The target was lactoylglutathione lyase from Agaricales.

Target sequence: MPRTEETASFKFNHTMLRVKDAKVSLDFYQNIIGMDLLSVRKFDDFTLYFLAFNHDGRELTDDEKAASRFSREGVLELTHNHGTENDPEFKGYANGNTDPGRGFGHIALAVDDVEKACERFDQLGVQFKKRPTDGKMRHIAFILDPDGYWIEIVPNKLTL

Starting binder sequence: SPFSVEDLSPDQRERLRRAYEANRKSLAKASGSGGELSASDKERLAALISLVKNLRGSDTDDSPDALLAAVARYFERN

Co-folded model of the target and the binder:
């Protein structure tokens, strides 16, 4: 049975992606995608970065950002195992979109104007897997993040 | 020290190459003729400047024009 008293408080809090180079990924998700960095958790051999869009109508303080990490939905977690950015033998993380080993596909961002968002992504050197003009699905796109993870770009209002 | 595209990682250079190609016409106008830049040209050049600054990750003594010139010289020769 959907939604019961026992599950009424549940949230889909976050998805985690492993990243080769945290500086490159943080630049992408903050400056190109436009997410806020909510908190950073550093351990001896890895660091966690939590990001989300700010739709609160005002800037949040650092304490408010950190406190919100588990109280909201739509959080992206980036995990940086230290040293992967400098290791010439490390060939990157698999992403589930190549045979063999298909699995997890992509995350998605809804935007007000897919064509305008993609024009900006193109101007900023973002790699596309599928442009809005490719194939039958003219109102969506797929871009790649710095690790090659797929991000689907969809309109807030989908009219097929 | 002056910005050099050769100091970027291979992944950073490839991203900068894609941005250069997307903005090549605006960049050529800025460096070649000294002619008027449209509002669209200015937006494209500002995006390219912003990308270069983010990729190097620190303050620089290079002016925006110097950054654009370095990008143009590198990709026009390579």
């Amino acid at each position: 049975m959907p939604r019961t008293e026992e599950t009424a408080s549940f949230k889909f809090n976050h998805t985690m992606l492993r990243v080769k180079d945290a500086k490159v990924s943080l630049d992408f998700y903050q400056n190109i995608i436009g997410m806020d960095l909510l908190s950073v958790r550093k351990f001896d051999d890895f660091t966690l970065y939590f990001l989300a869009f700010n739709h609160d109508g005002r800037e949040l303080t650092d304490d408010e950002k950190a406190a919100s990490r588990f109280s909201r939905e739509g959080v992206l977690e980036l995990t940086h195992n230290h040293g992967t950015e400098n290791d010439p033998e490390f060939k990157g993380y698999a992403n589930g979109n190549t045979d063999p080993g298909r699995g997890f596909g992509h995350i998605a961002l809804a935007v007000d104007d897919v064509e305008k968002a993609c024009e900006r992504f193109d101007q900023l050197g973002v790699q596309f897997k599928k442009r809005p003009t490719d194939g039958k699905m003219r109102h969506i796109a797929f871009i790649l993040d710095p690790d090659g993870y797929w991000i689907e770009i969809v309109p807030n209002k989908l009219t097929l | 020290s002056p910005f050099s595209v050769e100091d970027l990682s291979p992944d950073q250079r490839e991203r900068l190459r894609r941005a250069y190609e997307a903005n090549r016409k605006s960049l050529a106008k800025a460096s070649g003729s000294g002619g008027e830049l449209s509002a669209s040209d200015k937006e494209r050049l500002a995006a390219l400047i912003s990308l270069v600054k983010n990729l190097r990750g620190s303050d620089t003594d290079d002016s925006p024009d110097a950054l654009l010139a370095a990008v143009a010289r590198y990709f026009e020769r390579n």

All structures and binding effects reported here were computed, and none was measured.

## Step 1

The variant with arginine 15 to lysine and leucine 51 to methionine was predicted to bind worse than the starting design, the initial baseline. These swaps kept a positive charge in the binder's first helix and a hydrophobic side chain in its second. Neither design could be placed reliably on the target, so no contact explained the difference.

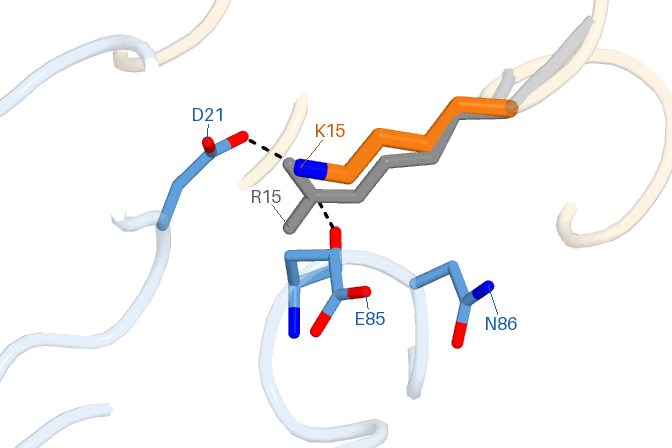
Arginine 15 to lysine near target Asp21, Glu85 and Asn86, with the old binder laid onto the new pose; old side chains are gray, new ones orange and target residues blue. Dashes in these pictures mark polar contacts in a single prediction; some don't hold up in repeat predictions, and the text doesn't count them.

## Step 2

Modelling placed alanine 19 to glutamine, arginine 44 to asparagine and asparagine 54 to tyrosine together below the baseline. The swaps enlarged one side chain in the first helix and traded a charge for an amide and an amide for a ring in the second. The binding position remained uncertain.

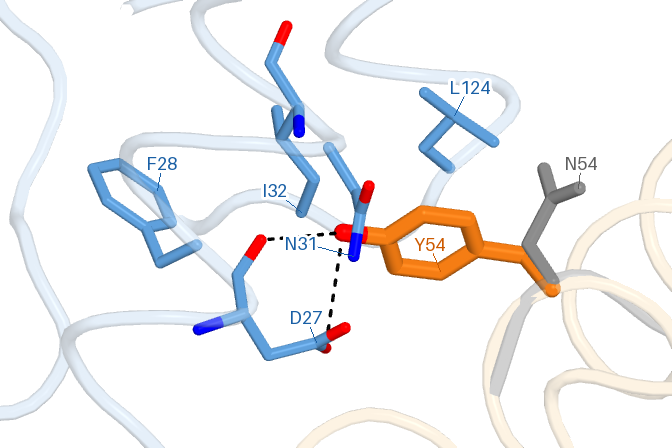
Asparagine 54 to tyrosine near target Asp27, Phe28, Asn31, Ile32 and Leu124, with the old binder overlaid.

## Step 3

Arginine 15 to isoleucine, alanine 19 to aspartate and alanine 47 to phenylalanine gave a predicted regression. The first helix became more acidic and the second gained a bulky ring, but no dependable interface emerged.

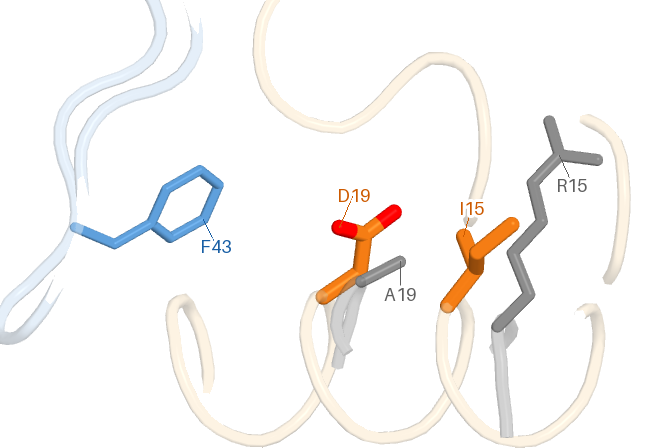
Arginine 15 to isoleucine and alanine 19 to aspartate, with target Phe43 and the old binder overlaid.

## Step 4

For arginine 18 to glutamine, alanine 19 to phenylalanine and asparagine 54 to aspartate, the computed verdict was an impaired binder. Net charge became more negative, and again there were no trustworthy contacts to interpret.

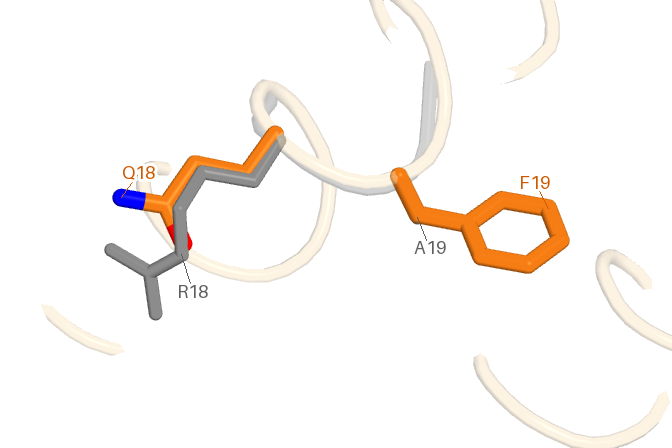
Arginine 18 to glutamine and alanine 19 to phenylalanine, with the old binder overlaid and no target residue in range.

## Step 5

The variant with arginine 18 to phenylalanine and arginine 44 to glutamine was dropped, with weaker binding predicted. Each helix lost a positive charge, and the pose stayed unresolved.

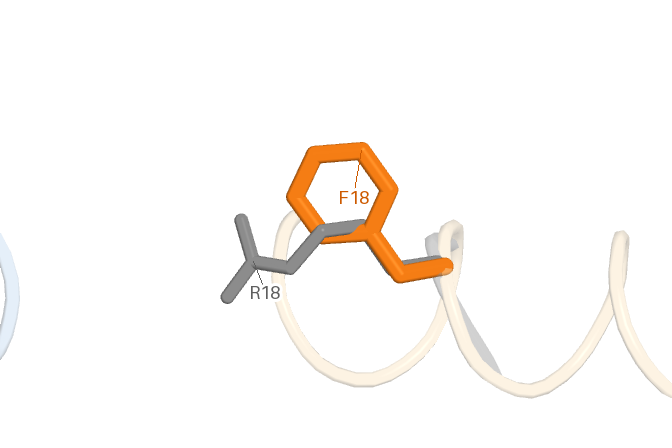
Arginine 18 to phenylalanine, with the old binder overlaid and no target residue in range.

## Step 6

Arginine 15 to glutamate with asparagine 54 to glutamate was modelled below the baseline. Reversing one charge and adding another acid left the binder without a defined site, so the starting design stayed in place.

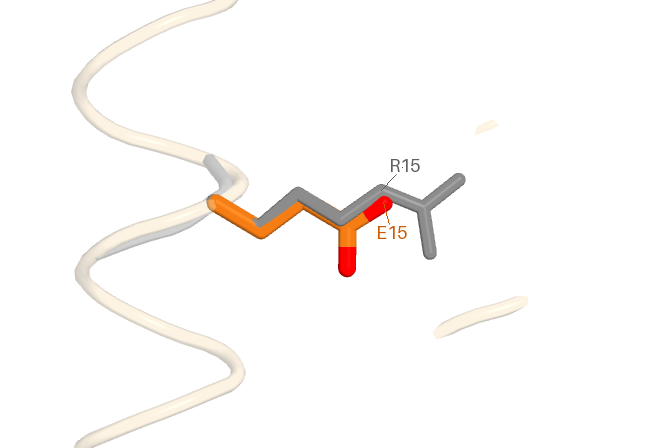
Arginine 15 to glutamate, with the old binder overlaid and no target residue in range.

## Step 7

Serine 9 to proline, leucine 55 to methionine and aspartate 62 to serine gave a predicted improvement and became the baseline. The binder now adopted a defined pose, although none of the new residues touched the target consistently. Positions 9 and 62 lay in loops and 55 in the second helix. The benefit may have come indirectly through the binder's shape, and this step could not assign it to one swap.

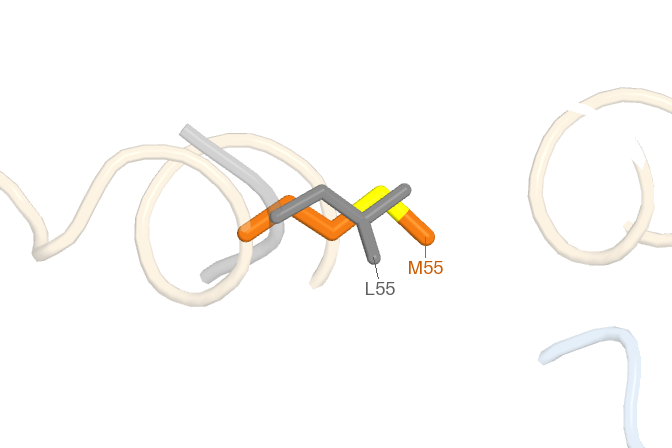
Leucine 55 to methionine, with no target residue in range.

## Step 8

For arginine 15 to histidine with arginine 18 to methionine, the computed verdict was a greatly impaired binder. In the baseline, binder Arg15 formed a salt bridge with target Asp27 and lay against Ile32 and Gly125. Binder Arg18 hydrogen-bonded to the backbone of target Gly125 and rested on that residue and Gln127. The variant had no reliable pose, plausibly because histidine lacks arginine's reach and dependable charge, while methionine's side chain cannot donate a hydrogen bond.

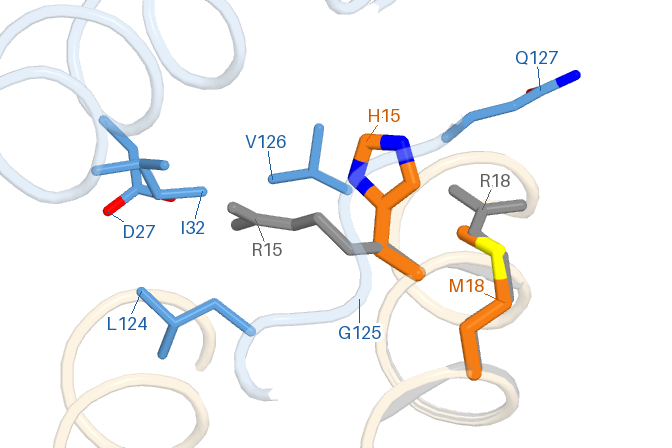
Arginine 15 to histidine and arginine 18 to methionine, laid onto the earlier pose near target Asp27, Ile32, Gly125 and Gln127.

## Step 9

The alanine 47 to serine variant showed no real predicted gain or loss and was not kept. Both side chains only grazed target Leu124 from the second helix, suggesting that a small hydroxyl mattered little at this edge.

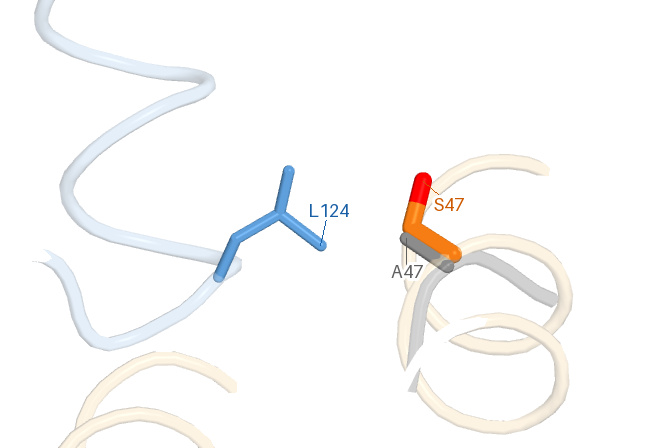
Alanine 47 to serine beside target Leu124.

## Step 10

Modelling placed glutamine 12 to histidine far above the baseline, and it was carried forward. Binder Gln12, in the first helix, had rested on target Val24. Histidine kept that contact while also packing against Asp27 and hydrogen-bonding to it. Binder Pro9 gained a contact with Val24, while binder Ala22 lost its packing on Asp122. The imidazole probably suited this spot by offering a flat face to the valine and a donor to the neighbouring carboxylate.

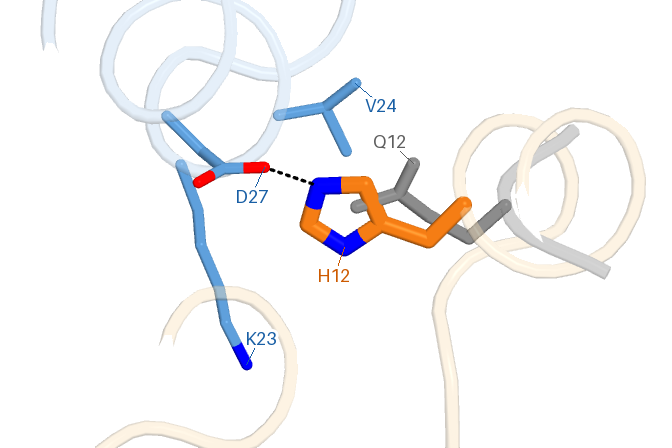
Glutamine 12 to histidine beside target Lys23, Val24 and Asp27.

## Step 11

Methionine 55 to leucine was a large predicted regression. Binder Met55 only brushed target Asp27, yet restoring the original leucine left the pose undefined. This isolated one swap from step 7 and showed that the model depended on it. So faint a contact did not explain the effect, though the flexible, unbranched methionine may have let the binder's helices settle more favourably.

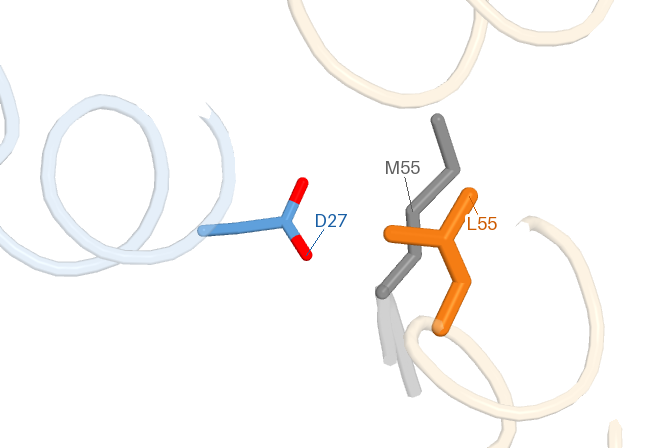
Methionine 55 to leucine near target Asp27.

## Step 12

For alanine 28 to leucine, the computed verdict was an impaired binder. Neither side chain at this first-helix position made lasting contact with the target, so the interface offered no explanation.

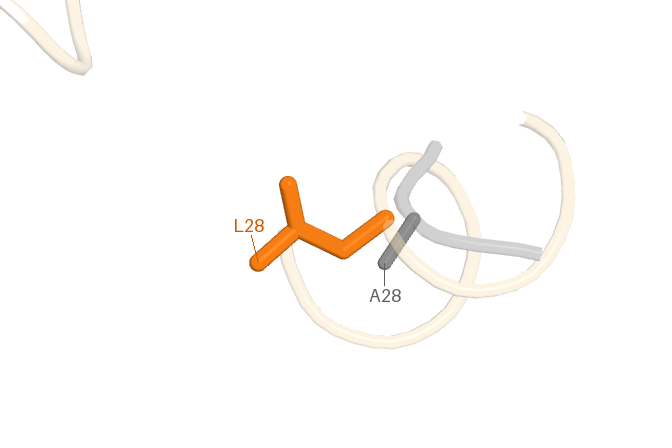
Alanine 28 to leucine, with no target residue in range.

## Step 13

The variant with aspartate 11 to glutamate, alanine 19 to isoleucine and asparagine 54 to lysine was dropped, with much weaker binding predicted. Binder Asp11, Ala19 and Asn54 had lain against target Val24, Leu124 and Asn31, respectively. Each replacement was larger and the pose became uncertain, which suggested crowding without identifying the swap responsible.

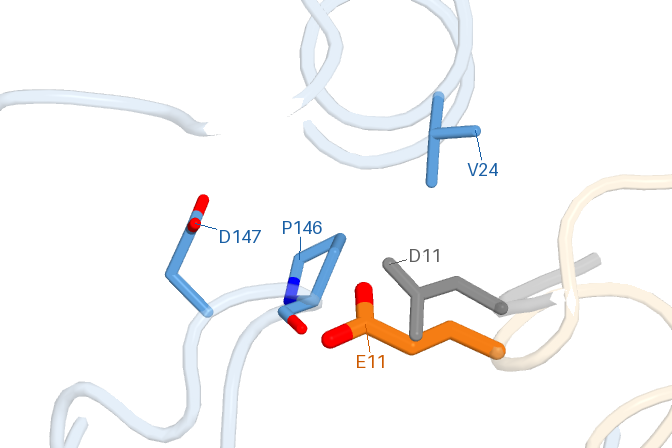
Aspartate 11 to glutamate, laid onto the earlier pose near target Val24, Pro146 and Asp147.

## Step 14

Proline 9 to arginine was modelled far below the baseline. The binder's loop proline had rested on target Val24, whereas arginine formed a salt bridge with Asp21. Binder Ala22 regained Asp122, but binder His12 lost its packing on Val24 and Asp27 along with its hydrogen bond. The new ion pair apparently could not repay the displacement of the histidine, which the rigid proline may have helped to position.

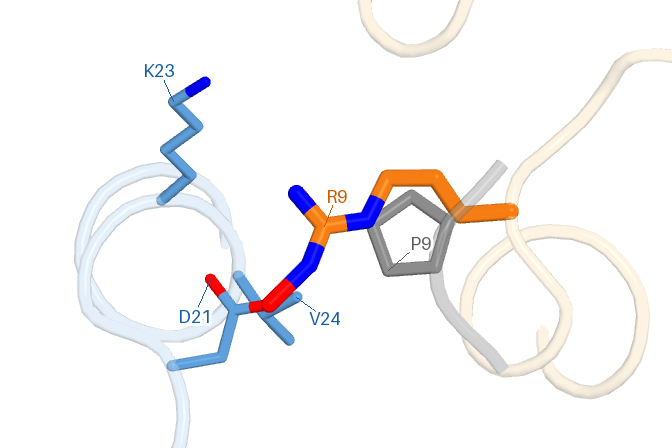
Proline 9 to arginine beside target Asp21, Lys23 and Val24.

## Step 15

Arginine 15 to phenylalanine, alanine 22 to glycine and asparagine 23 to alanine gave a large predicted regression, with no settled pose. The swaps removed the groups behind binder Arg15's salt bridge with target Asp27 and binder Asn23's hydrogen bond to the Gln123 backbone. Binder Ala22 had only skimmed target Asp122 and Gln123, but glycine may also have loosened the helix.

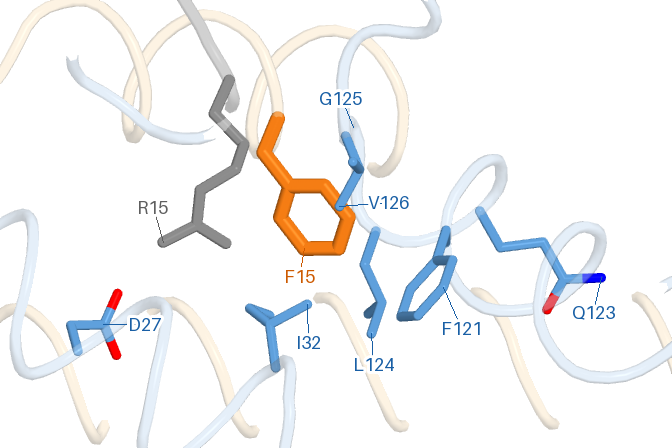
Arginine 15 to phenylalanine, laid onto the earlier pose near target Asp27, Ile32, Leu124 and Gly125.

## Step 16

For aspartate 11 to glutamate, arginine 15 to tyrosine and arginine 44 to tyrosine, the computed verdict was a greatly impaired binder. Binder Asp11 had touched target Val24, and binder Arg44 had lain along Gln123. The variant could not be placed with confidence. Tyrosine could not replace Arg15's ion pair with target Asp27, a likely cost, although that swap was never tested alone.

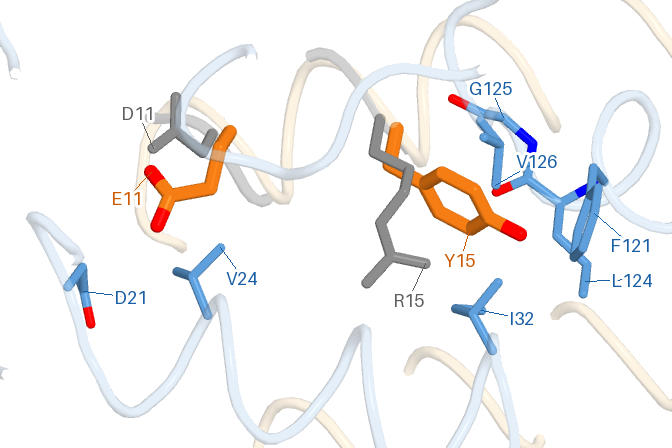
Arginine 15 to tyrosine and aspartate 11 to glutamate, laid onto the earlier pose near target Asp21, Val24, Ile32 and Leu124.

## Step 17

The variant with serine 31 to leucine and leucine 51 to alanine was predicted to bind better and became the baseline. Binder position 31, in the first helix, stayed clear of the target. Binder Leu51 had pressed against target Leu124, which alanine scarcely reached. Meanwhile, binder Arg15 gained a hydrogen bond to the Leu124 backbone, and binder Ala22 packed on Asp122 again. The smaller residue may have let the first helix seat more closely, or Leu31 may have stabilised it; the two swaps were not separated.

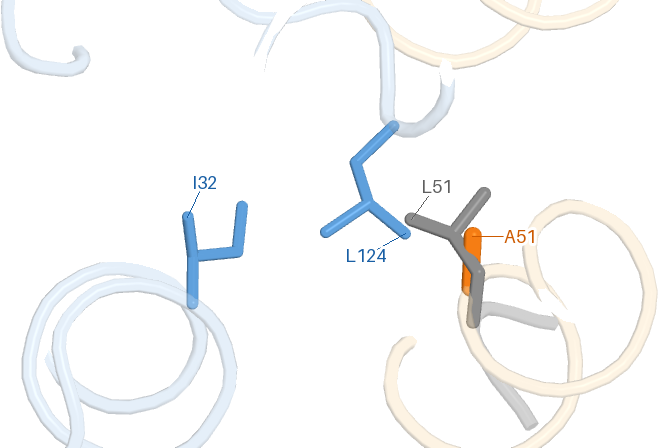
Leucine 51 to alanine near target Ile32 and Leu124.

## Step 18

Modelling placed alanine 19 to methionine, asparagine 23 to leucine and glutamate 43 to histidine together far below the baseline. Binder Ala19 had fitted against target Leu124, binder Asn23 had bonded to the Gln123 backbone, and binder Glu43 had just reached Gln123. The pose was lost, perhaps because methionine crowded the fit and leucine could not make the hydrogen bond.

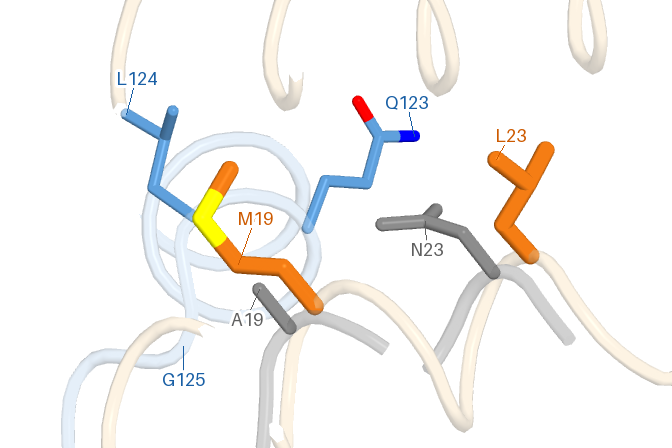
Alanine 19 to methionine and asparagine 23 to leucine, laid onto the earlier pose near target Gln123, Leu124 and Gly125.

## Step 19

Aspartate 11 to phenylalanine with alanine 22 to isoleucine was a large predicted regression. Binder Phe11 kept target Val24 and added Phe28, Asp145 and Pro146, while binder Ile22 added Gln123 to the existing Asp122 contact. However, the hydrogen bonds from binder His12 to target Asp27 and from binder Arg18 to target Gln127 disappeared. The added bulk probably shifted the helix, trading well-aligned polar bonds for less useful packing.

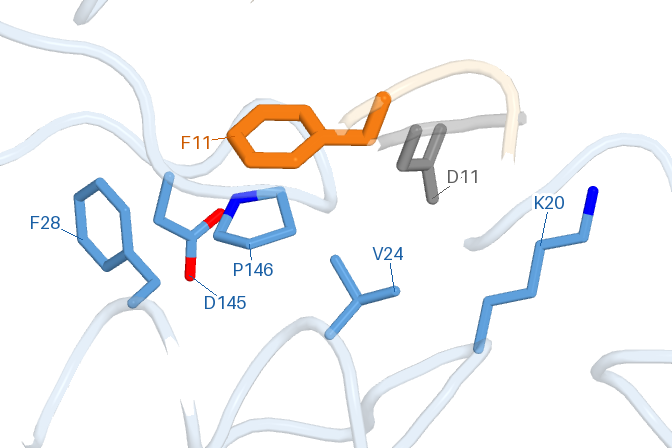
Aspartate 11 to phenylalanine beside target Lys20, Val24, Phe28, Asp145 and Pro146.

## Final design and target preferences

The best design came from step 17 and carried the swaps from steps 7, 10 and 17. It had a confidently modelled interface and was predicted to bind far better than the start.

Final binder sequence: SPFSVEDLPPDHRERLRRAYEANRKSLAKALGSGGELSASDKERLAALISAVKNMRGSDTDSSPDALLAAVARYFERN

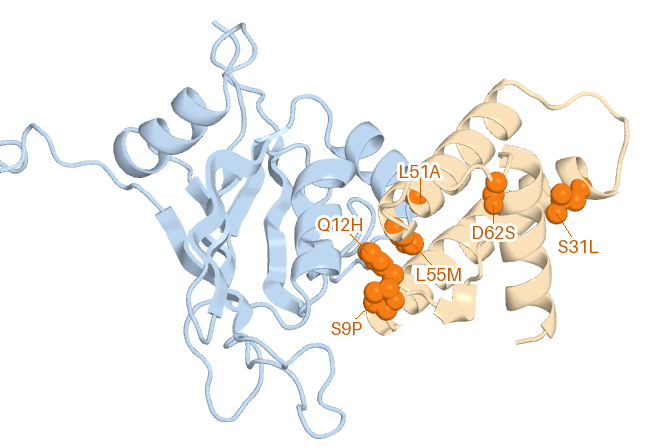
The final complex, with the target pale blue, the binder pale orange and side chains that differ from the start as orange spheres.

The predictions favoured an interface carried mainly by the binder's first helix. Target Val24 was covered by binder Pro9, Asp11 and His12. Target Asp27 called for a hydrogen-bonding ring at binder position 12 and a long, positive side chain at 15. The target stretch from Gln123 to Gln127 suited hydrogen-bond donors, with binder Asn23, Arg15 and Arg18 bonding to its backbone and Arg18 also to Gln127. Small alanines at binder positions 19 and 22 fitted against target Leu124 and Asp122.

On the second helix, binder Arg44 and Asn54 rested on target Gln123 and Asn31. The predictions also favoured methionine at 55, despite its minimal contact, and alanine at 51 together with leucine at 31.

They disfavoured arginine at binder position 9, leucine at 28 or 55, and variants that replaced Arg15, Arg18 or Asn23 or enlarged positions 11, 19 or 22, although these last changes were only tested in combinations. Extra packing or a new salt bridge was not predicted to help when existing hydrogen bonds were lost with it.